# A nanobody against a Chloroflexota gluconate 2-dehydrogenase subunit 3 family protein

The nanobody covers a mostly helical surface, where hydrophobic side chains lie among polar and acidic ones. That surface belongs to a gluconate 2-dehydrogenase subunit 3 family protein from Chloroflexota. All structures and binding effects here are computed, not measured.

Target: MNALLTDTQRVLLKQLLDHIIPKEGEMPAAGEIASSYVEGAAEMSSVTARVVLDMMVVADAMAGSCYGKPFSDIADSSKEPLLKIIQEQYPRMFGEFVTLAYNGYYTDESVVRLLGPDAGIPQPKGFLVASFNPAIVSNVRKLGQRYRATRGPD

Starting nanobody: QVQLVESGGGSVQAGGSLRLSCAASGSNFSRSLMGWYRQAPGKQRELVAAISPGGGTLYADFVKGRFTISRDNAKNTVYLQMNSLKPEDTAVYYCKASELVSSLGFIFEYYWGQGTQVTVSS

Co-folded model of the target and the binder:
């Protein structure tokens, strides 16, 4: 069995997701919600795998450059500011990761239930998706079931 | 040749304020990630604050809202406003410029200033 992510990488993934889509009111943070979707999508697509792995490399490279530590070890208060700098410096890669996060998040049954039939799609503070497709949420609601692209070096 | 020149260091009583400046020449300042680092005797150099070309900021946890980093791209200068200074802030303060080498994506070219002494008396 050739798992894409190590246990350390899974911890990183959950931290990234939690800071991209943080807890807000009744809406849960994304780590627990979307991590299985993200990993699963990466296992099914080399393009998606590249996005996920590059994001992890960049996160650790930037944390190492600034703090001398891996991303997981920097203070929680530093994580979102660092991610904003990553977004500035690697906009395409960051955007692709965020899109993936949102796709996972807004297809989760528990999230969908919280949104209700008339709710717009909320965007967490701090990280915006340039071209989120709201039809994803609508389709999930209609079905009534859960389902589940530098700086890679360029 | 990139050169970074720090100023504004000196001695101050605890609770006091200083403003550090770092003037850059020979670099593309507007595209650089600018930072302040400090090194106390017997300690490793550590991040104080950094500011991205776009104005995004990082602060070390020990700053706790006491310091503010800012940049003036027209003057090629980065500032550190240091308020509520404590004896444990005593260190040499270094300016750092980091420039991403675009061909590889993860390679940074780093330039350091000479440092400016900050001394905070109790």
């Amino acid at each position: 069995m050739n798992a894409l992510l190590t246990d350390t990488q899974r911890v990183l993934l959950k931290q990234l997701l939690d800071h991209i889509i943080p807890k807000e009111g009744e809406m849960p943070a994304a780590g627990e919600i979307a991590s299985s979707y993200v990993e699963g999508a990466a296992e099914m697509s080399s393009v998606t795998a590249r996005v996920v792995l590059d994001m992890m490399v960049v996160a650790d490279a930037m944390a190492g450059s600034c703090y001398g530590k891996p991303f997981s070890d920097i203070a929680d208060s530093s994580k979102e500011p660092l991610l904003k700098i990553i977004q500035e410096q690697y906009p395409r890669m960051f955007g692709e990761f965020v899109t993936l996060a949102y796709n996972g998040y807004y297809t989760d049954e528990s999230v969908v239930r919280l949104l209700g039939p008339d709710a717009g799609i909320p965007q967490p503070k701090g990280f915006l998706v340039a071209s989120f497709n709201p039809a994803i949420v609508s389709n999930v609601r209609k079905l009534g079931q859960r389902y589940r692209a530098t700086r890679g070096p360029d | 040749q990139v050169q970074l020149v720090e100023s504004g260091g000196g001695s101050v009583q605890a609770g006091g304020s200083l403003r550090l400046s770092c003037a850059a020449s020979g670099s593309n300042f507007s595209r650089s990630l600018m930072g302040w680092y400090r090194q106390a005797p017997g300690k490793q150099r550590e991040l104080v604050a950094a500011i991205s070309p776009g104005g995004g900021t990082l602060y070390a946890d020990f700053v706790k809202g006491r310091f503010t980093i800012s940049r003036d791209n027209a003057k090629n200068t980065v500032y550190l406003q240091m308020n509520s200074l404590k004896p444990e802030d005593t260190a040499v303060y270094y300016c750092k410029a980091s420039e991403l080498v675009s061909s590889l994506g993860f390679i940074f070219e780093y330039y350091w200033g000479q440092g400016t002494q900050v001394t905070v008396s109790s």

Numbering is sequential along each chain, not by an antibody scheme. Initially, the binder's CDR2 lies over target Pro81, Ile85 and Glu88, its CDR3 over Val58, Met62, Ser65 and Tyr90, and its framework against Tyr67 and Ser77. Each step mutates the incumbent, the best binder so far.

Step 1. Serine 98 to leucine changes a CDR3 residue with no stable target contact. Judged against the starting design, the predicted hold is firmer, and the mutation is kept. Leu98 rests against target Ser65, probably filling space that serine cannot reach.

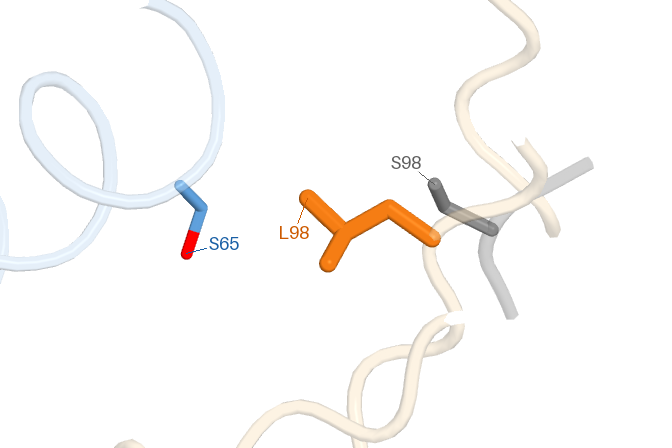
Serine 98 to leucine beside target Ser65, with the old side chain gray, the new one orange and target residues blue. The close-ups each come from a single predicted structure, whose polar contacts are dashed; the description keeps to bonds found in a majority of the models.

Step 2. Serine 52 to isoleucine, proline 53 to serine and threonine 57 to valine in CDR2 accompany leucine 100 to phenylalanine in CDR3. Ser52 touches target Ile85 and hydrogen-bonds to Glu88; the others only graze the surface. The predicted effect is much weaker binding, so the incumbent stays. Ile52 and Phe100 add packing, but the bond to target Glu88 disappears, a plausible cause that this combination cannot isolate.

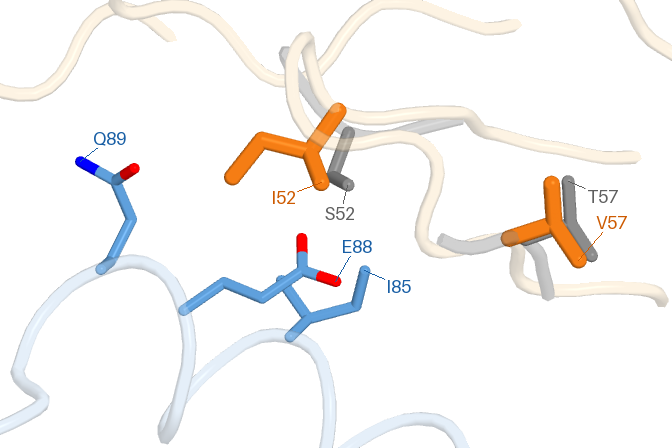
Serine 52 to isoleucine and threonine 57 to valine, with target Ile85, Glu88 and Gln89.

Step 3. Phenylalanine 108 to asparagine removes a CDR3 ring from target Ala61 and Met62. This makes for an essentially unchanged binder in the prediction, and is not kept. The pose shifts, Asn108 brushes target Arg151, and binder Pro53 meets target Gln89. The ring appears dispensable.

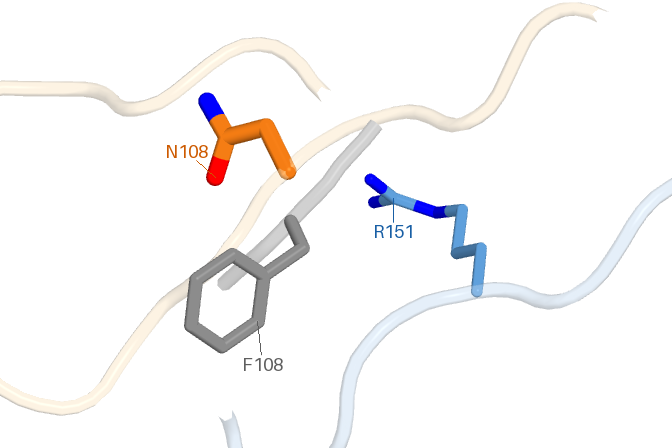
Phenylalanine 108 to asparagine near target Arg151, with the old binder superposed on the new pose.

Step 4. Leucine 33 to proline, glycine 55 to aspartate, lysine 96 to isoleucine and glycine 105 to serine span all three CDRs. Leu33 contacts target Ile85, Lys96 hydrogen-bonds to the target's Ser65 backbone, and the glycines skim target Glu88 and Tyr90. Computed affinity declines sharply, and the incumbent stands. No reliable pose emerges; proline might distort CDR1, and isoleucine cannot make lysine's bond, but neither can be singled out.

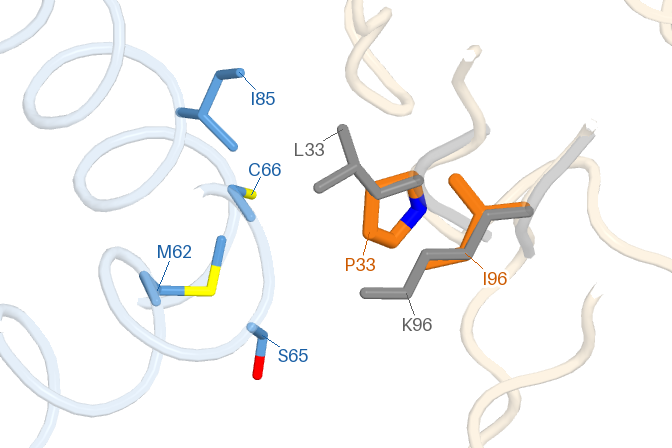
Leucine 33 to proline and lysine 96 to isoleucine, superposed on the earlier pose, with target Met62, Ser65, Cys66 and Ile85.

Step 5. Tyrosine 110 to glutamate replaces a CDR3 residue with no persistent contact in the incumbent. All told, the variant is predicted to bind more strongly, and it becomes the incumbent. Glu110 touches and hydrogen-bonds to target Ser65, and binder Lys96 gains another bond there. This polar network probably outweighs contacts lost at target Cys66 and Tyr67.

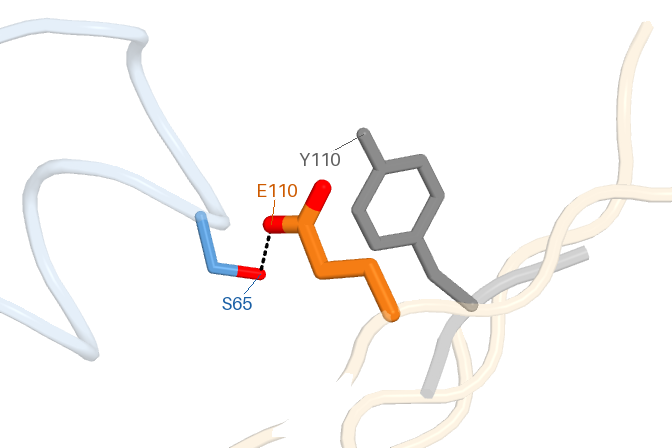
Tyrosine 110 to glutamate beside target Ser65.

Step 6. Lysine 96 to histidine alters a residue bonded to both the backbone and side chain of target Ser65. Against the incumbent, the modelled hold is looser, so lysine stays. His96 makes no lasting contact, presumably being too short to reach.

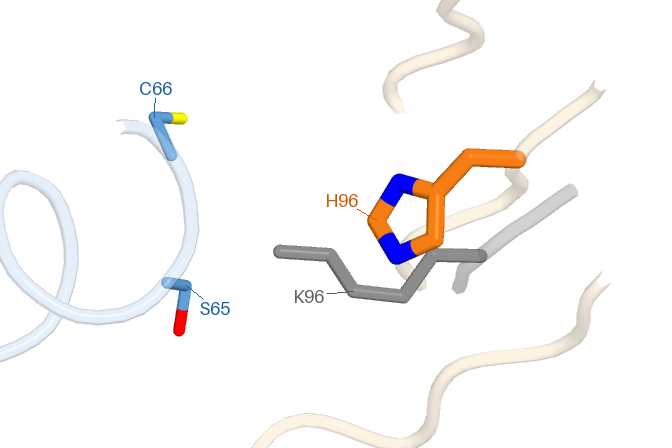
Lysine 96 to histidine, with target Ser65 and Cys66.

Step 7. Serine 52 to threonine, proline 53 to leucine, leucine 98 to tyrosine and leucine 100 to isoleucine come together. On the target, Ser52 engages Ile85 and Glu88, Pro53 meets Gln89, Leu98 meets Ser65, and Leu100 grazes Tyr90. Binding is expected to get far weaker, and nothing is kept. The variant has no trustworthy pose, so crowding by the larger side chains is only a guess.

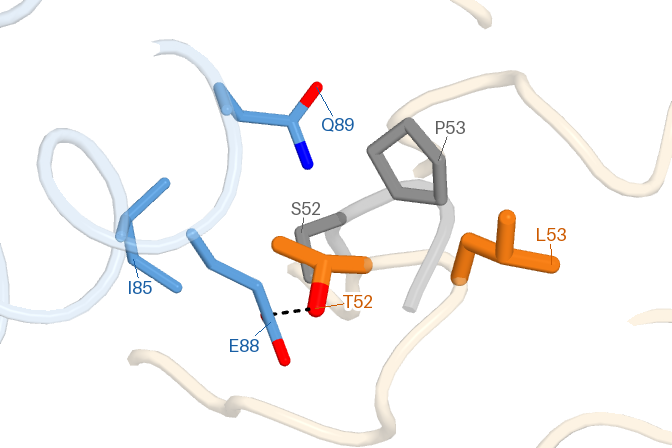
Serine 52 to threonine and proline 53 to leucine, with target Ile85, Glu88 and Gln89.

Step 8. Glycine 54 to proline, glycine 105 to arginine, phenylalanine 106 to tyrosine and glutamate 110 to histidine are combined. The glycines hardly reach the target, Phe106 lies against its Asp54, Val58, Tyr90 and Met93, and Glu110 bonds to its Ser65. The set makes for a comparable predicted binder, and the incumbent remains. Tyr106 keeps the same partners, Pro54 meets target Glu88 and Gln89, and His110 lacks the hydrogen bond, so gains and losses may cancel.

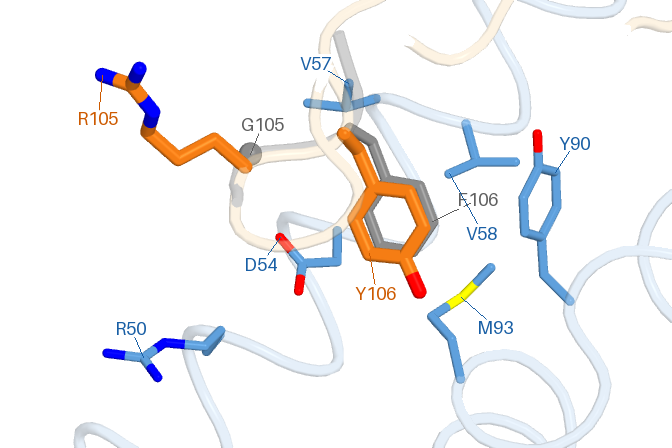
Phenylalanine 106 to tyrosine and glycine 105 to arginine, with target Arg50, Asp54, Val57, Val58, Tyr90 and Met93.

Step 9. Threonine 57 to serine trims a residue that just brushes target Ile85. In silico, affinity is on par with the incumbent, which is retained. Ser57 makes the same glancing contact, suggesting the methyl group contributes little.

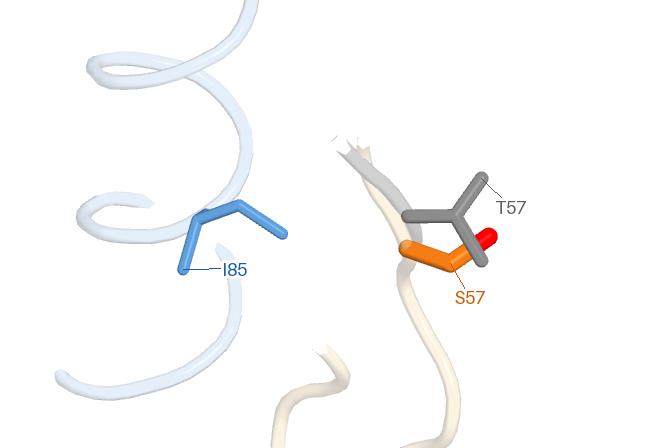
Threonine 57 to serine near target Ile85.

Step 10. Serine 52 to leucine and phenylalanine 106 to isoleucine change, respectively, the hydrogen-bond partner of target Glu88 and the ring against target Val58 and Tyr90. Overall, the variant is predicted to bind much more weakly and is dropped. With no convincing pose, contacts cannot apportion the loss.

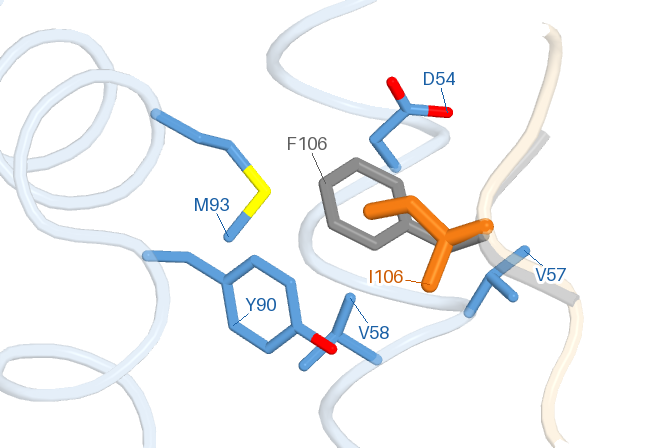
Phenylalanine 106 to isoleucine, with target Asp54, Val57, Val58, Tyr90 and Met93.

Step 11. Phenylalanine 106 to methionine replaces that same ring alone. The computed hold is neither firmer nor looser, so phenylalanine stays. Met106 covers nearly the same target patch, exchanging Met93 for Val57; a flexible hydrophobic chain can apparently stand in for the ring.

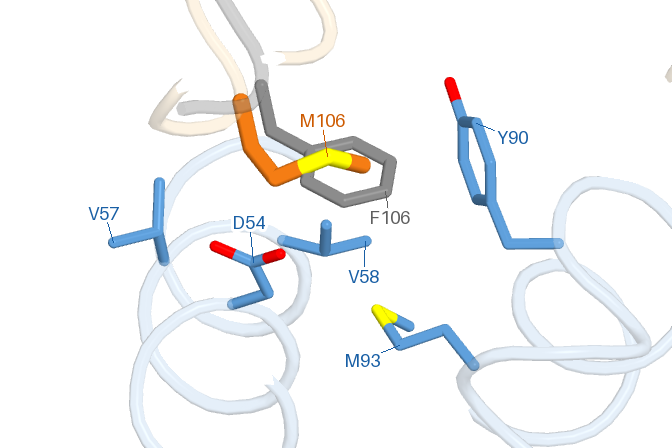
Phenylalanine 106 to methionine, with target Asp54, Val57, Val58, Tyr90 and Met93.

Step 12. Serine 32 to aspartate in CDR1 joins glycine 54 to proline, phenylalanine 108 to tryptophan and glutamate 110 to histidine. On the target, Ser32 and Gly54 skim Gln89 and Glu88, Phe108 contacts Val58, Ala61 and Tyr90, and Glu110 bonds to Ser65. The predicted effect is far weaker binding, and the set is discarded. No dependable pose is available to explain why.

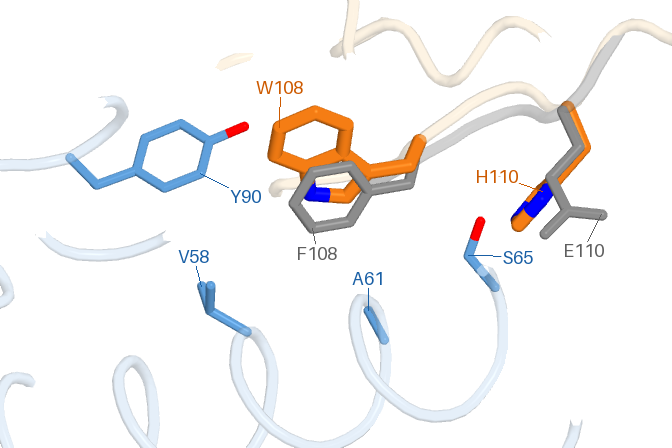
Phenylalanine 108 to tryptophan and glutamate 110 to histidine, superposed on the earlier pose, with target Val58, Ala61, Ser65 and Tyr90.

Step 13. Glycine 54 to lysine and leucine 100 to phenylalanine enlarge residues that scarcely reach target Glu88 and Tyr90, respectively. The pair makes for a better predicted binder and is carried forward. Lys54 lies against target Glu88 and bonds to it through its own backbone, while Phe100 contacts target Met62 and Gln89. Complementary charge and fuller packing could both help, but their shares are unresolved.

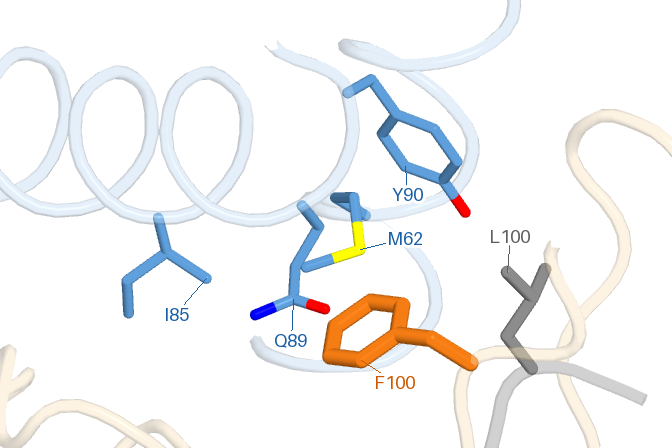
Leucine 100 to phenylalanine, with target Met62, Ile85, Gln89 and Tyr90 and the old binder superposed on the new pose.

Step 14. Glycine 56 to serine, phenylalanine 106 to tyrosine, phenylalanine 108 to threonine and glutamate 109 to arginine arrive together. Gly56 grazes target Ile85 and Glu88, Phe106 occupies its usual patch, Phe108 contacts target Ala61, Met62 and Ser65, and Glu109 has no regular partner. Computed affinity improves, giving a new incumbent. Ser56 touches target Lys84 and hydrogen-bonds to Glu88, Tyr106 adds a bond to target Asp54, and Thr108 and Arg109 make little or no contact. The new hydroxyl-to-carboxylate bonds may outweigh those lost by binder Lys54, Lys96 and Glu110, though no mutation is isolated.

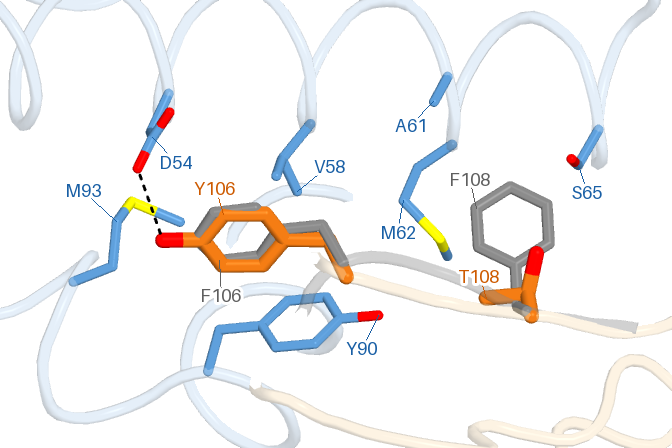
Phenylalanine 106 to tyrosine and phenylalanine 108 to threonine, with target Asp54, Val58, Ala61, Met62, Ser65, Tyr90 and Met93.

Step 15. Serine 52 to leucine, now alone, replaces the residue touching target Ile85 and bonded to Glu88. All told, the variant binds far more weakly in the prediction, and serine stays. Leu52 touches both partners but loses the hydrogen bond, and binder Ser56 and Leu58 lose some packing. Both the missing hydroxyl and the added bulk probably matter.

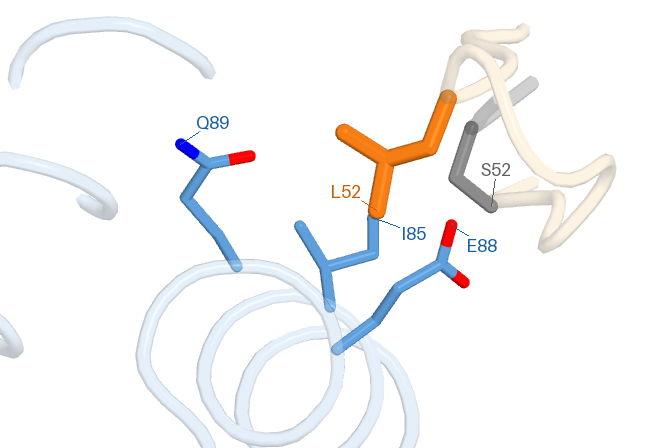
Serine 52 to leucine, with target Ile85, Glu88 and Gln89.

Step 16. Glutamate 110 to alanine shortens a residue that now only brushes target Ser65. Judged against the incumbent, the predicted hold is looser, so glutamate is retained. Ala110 has no stable contact, and binder Ser56, Ser103 and Tyr106 each lose some packing. The small direct contact hardly explains this; glutamate may help position the loop.

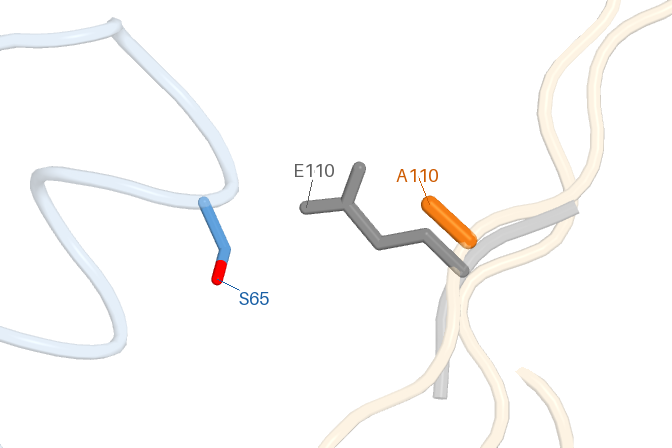
Glutamate 110 to alanine near target Ser65.

The best design comes from step 14 and is predicted to bind far better than the start. It carries Lys54, Ser56, Leu98, Phe100, Tyr106, Thr108, Arg109 and Glu110.

Final nanobody: QVQLVESGGGSVQAGGSLRLSCAASGSNFSRSLMGWYRQAPGKQRELVAAISPKGSTLYADFVKGRFTISRDNAKNTVYLQMNSLKPEDTAVYYCKALEFVSSLGYITREYWGQGTQVTVSS

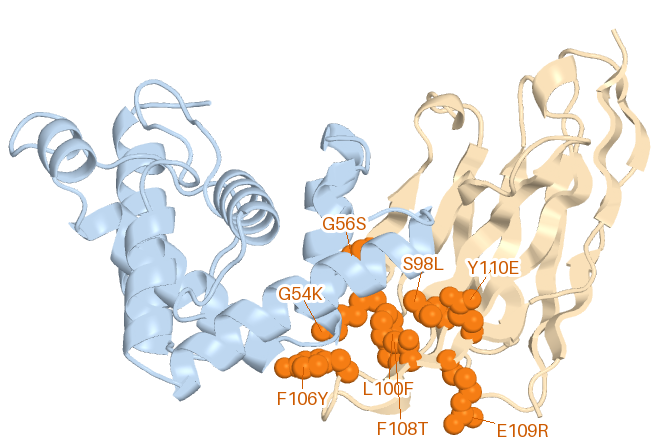
The final complex, with the target pale blue, the binder pale orange and side chains that differ from the start as orange spheres.

The predictions favor a CDR2 built around target Ile85 and Glu88, with a small hydrogen-bonding serine at binder position 52 and Leu58 on the neighboring hydrophobic surface. Binder Lys54 and Ser56 suit this region, though neither is tested alone. Around target Ser65, they favor a long donor at binder position 96, leucine at 98 and glutamate at 110. Binder Phe100 covers target Met62, while position 106 suits a large hydrophobic side chain against target Val58 and Tyr90, with tyrosine also bonding to target Asp54. Framework Tyr37, Leu47 and Asp61 extend the interface, and binder positions 57 and 108 tolerate smaller polar residues. The changes to avoid in the binder are shortening Lys96, trimming Glu110 to alanine and, above all, enlarging Ser52: every variant that does so is predicted to bind far more weakly.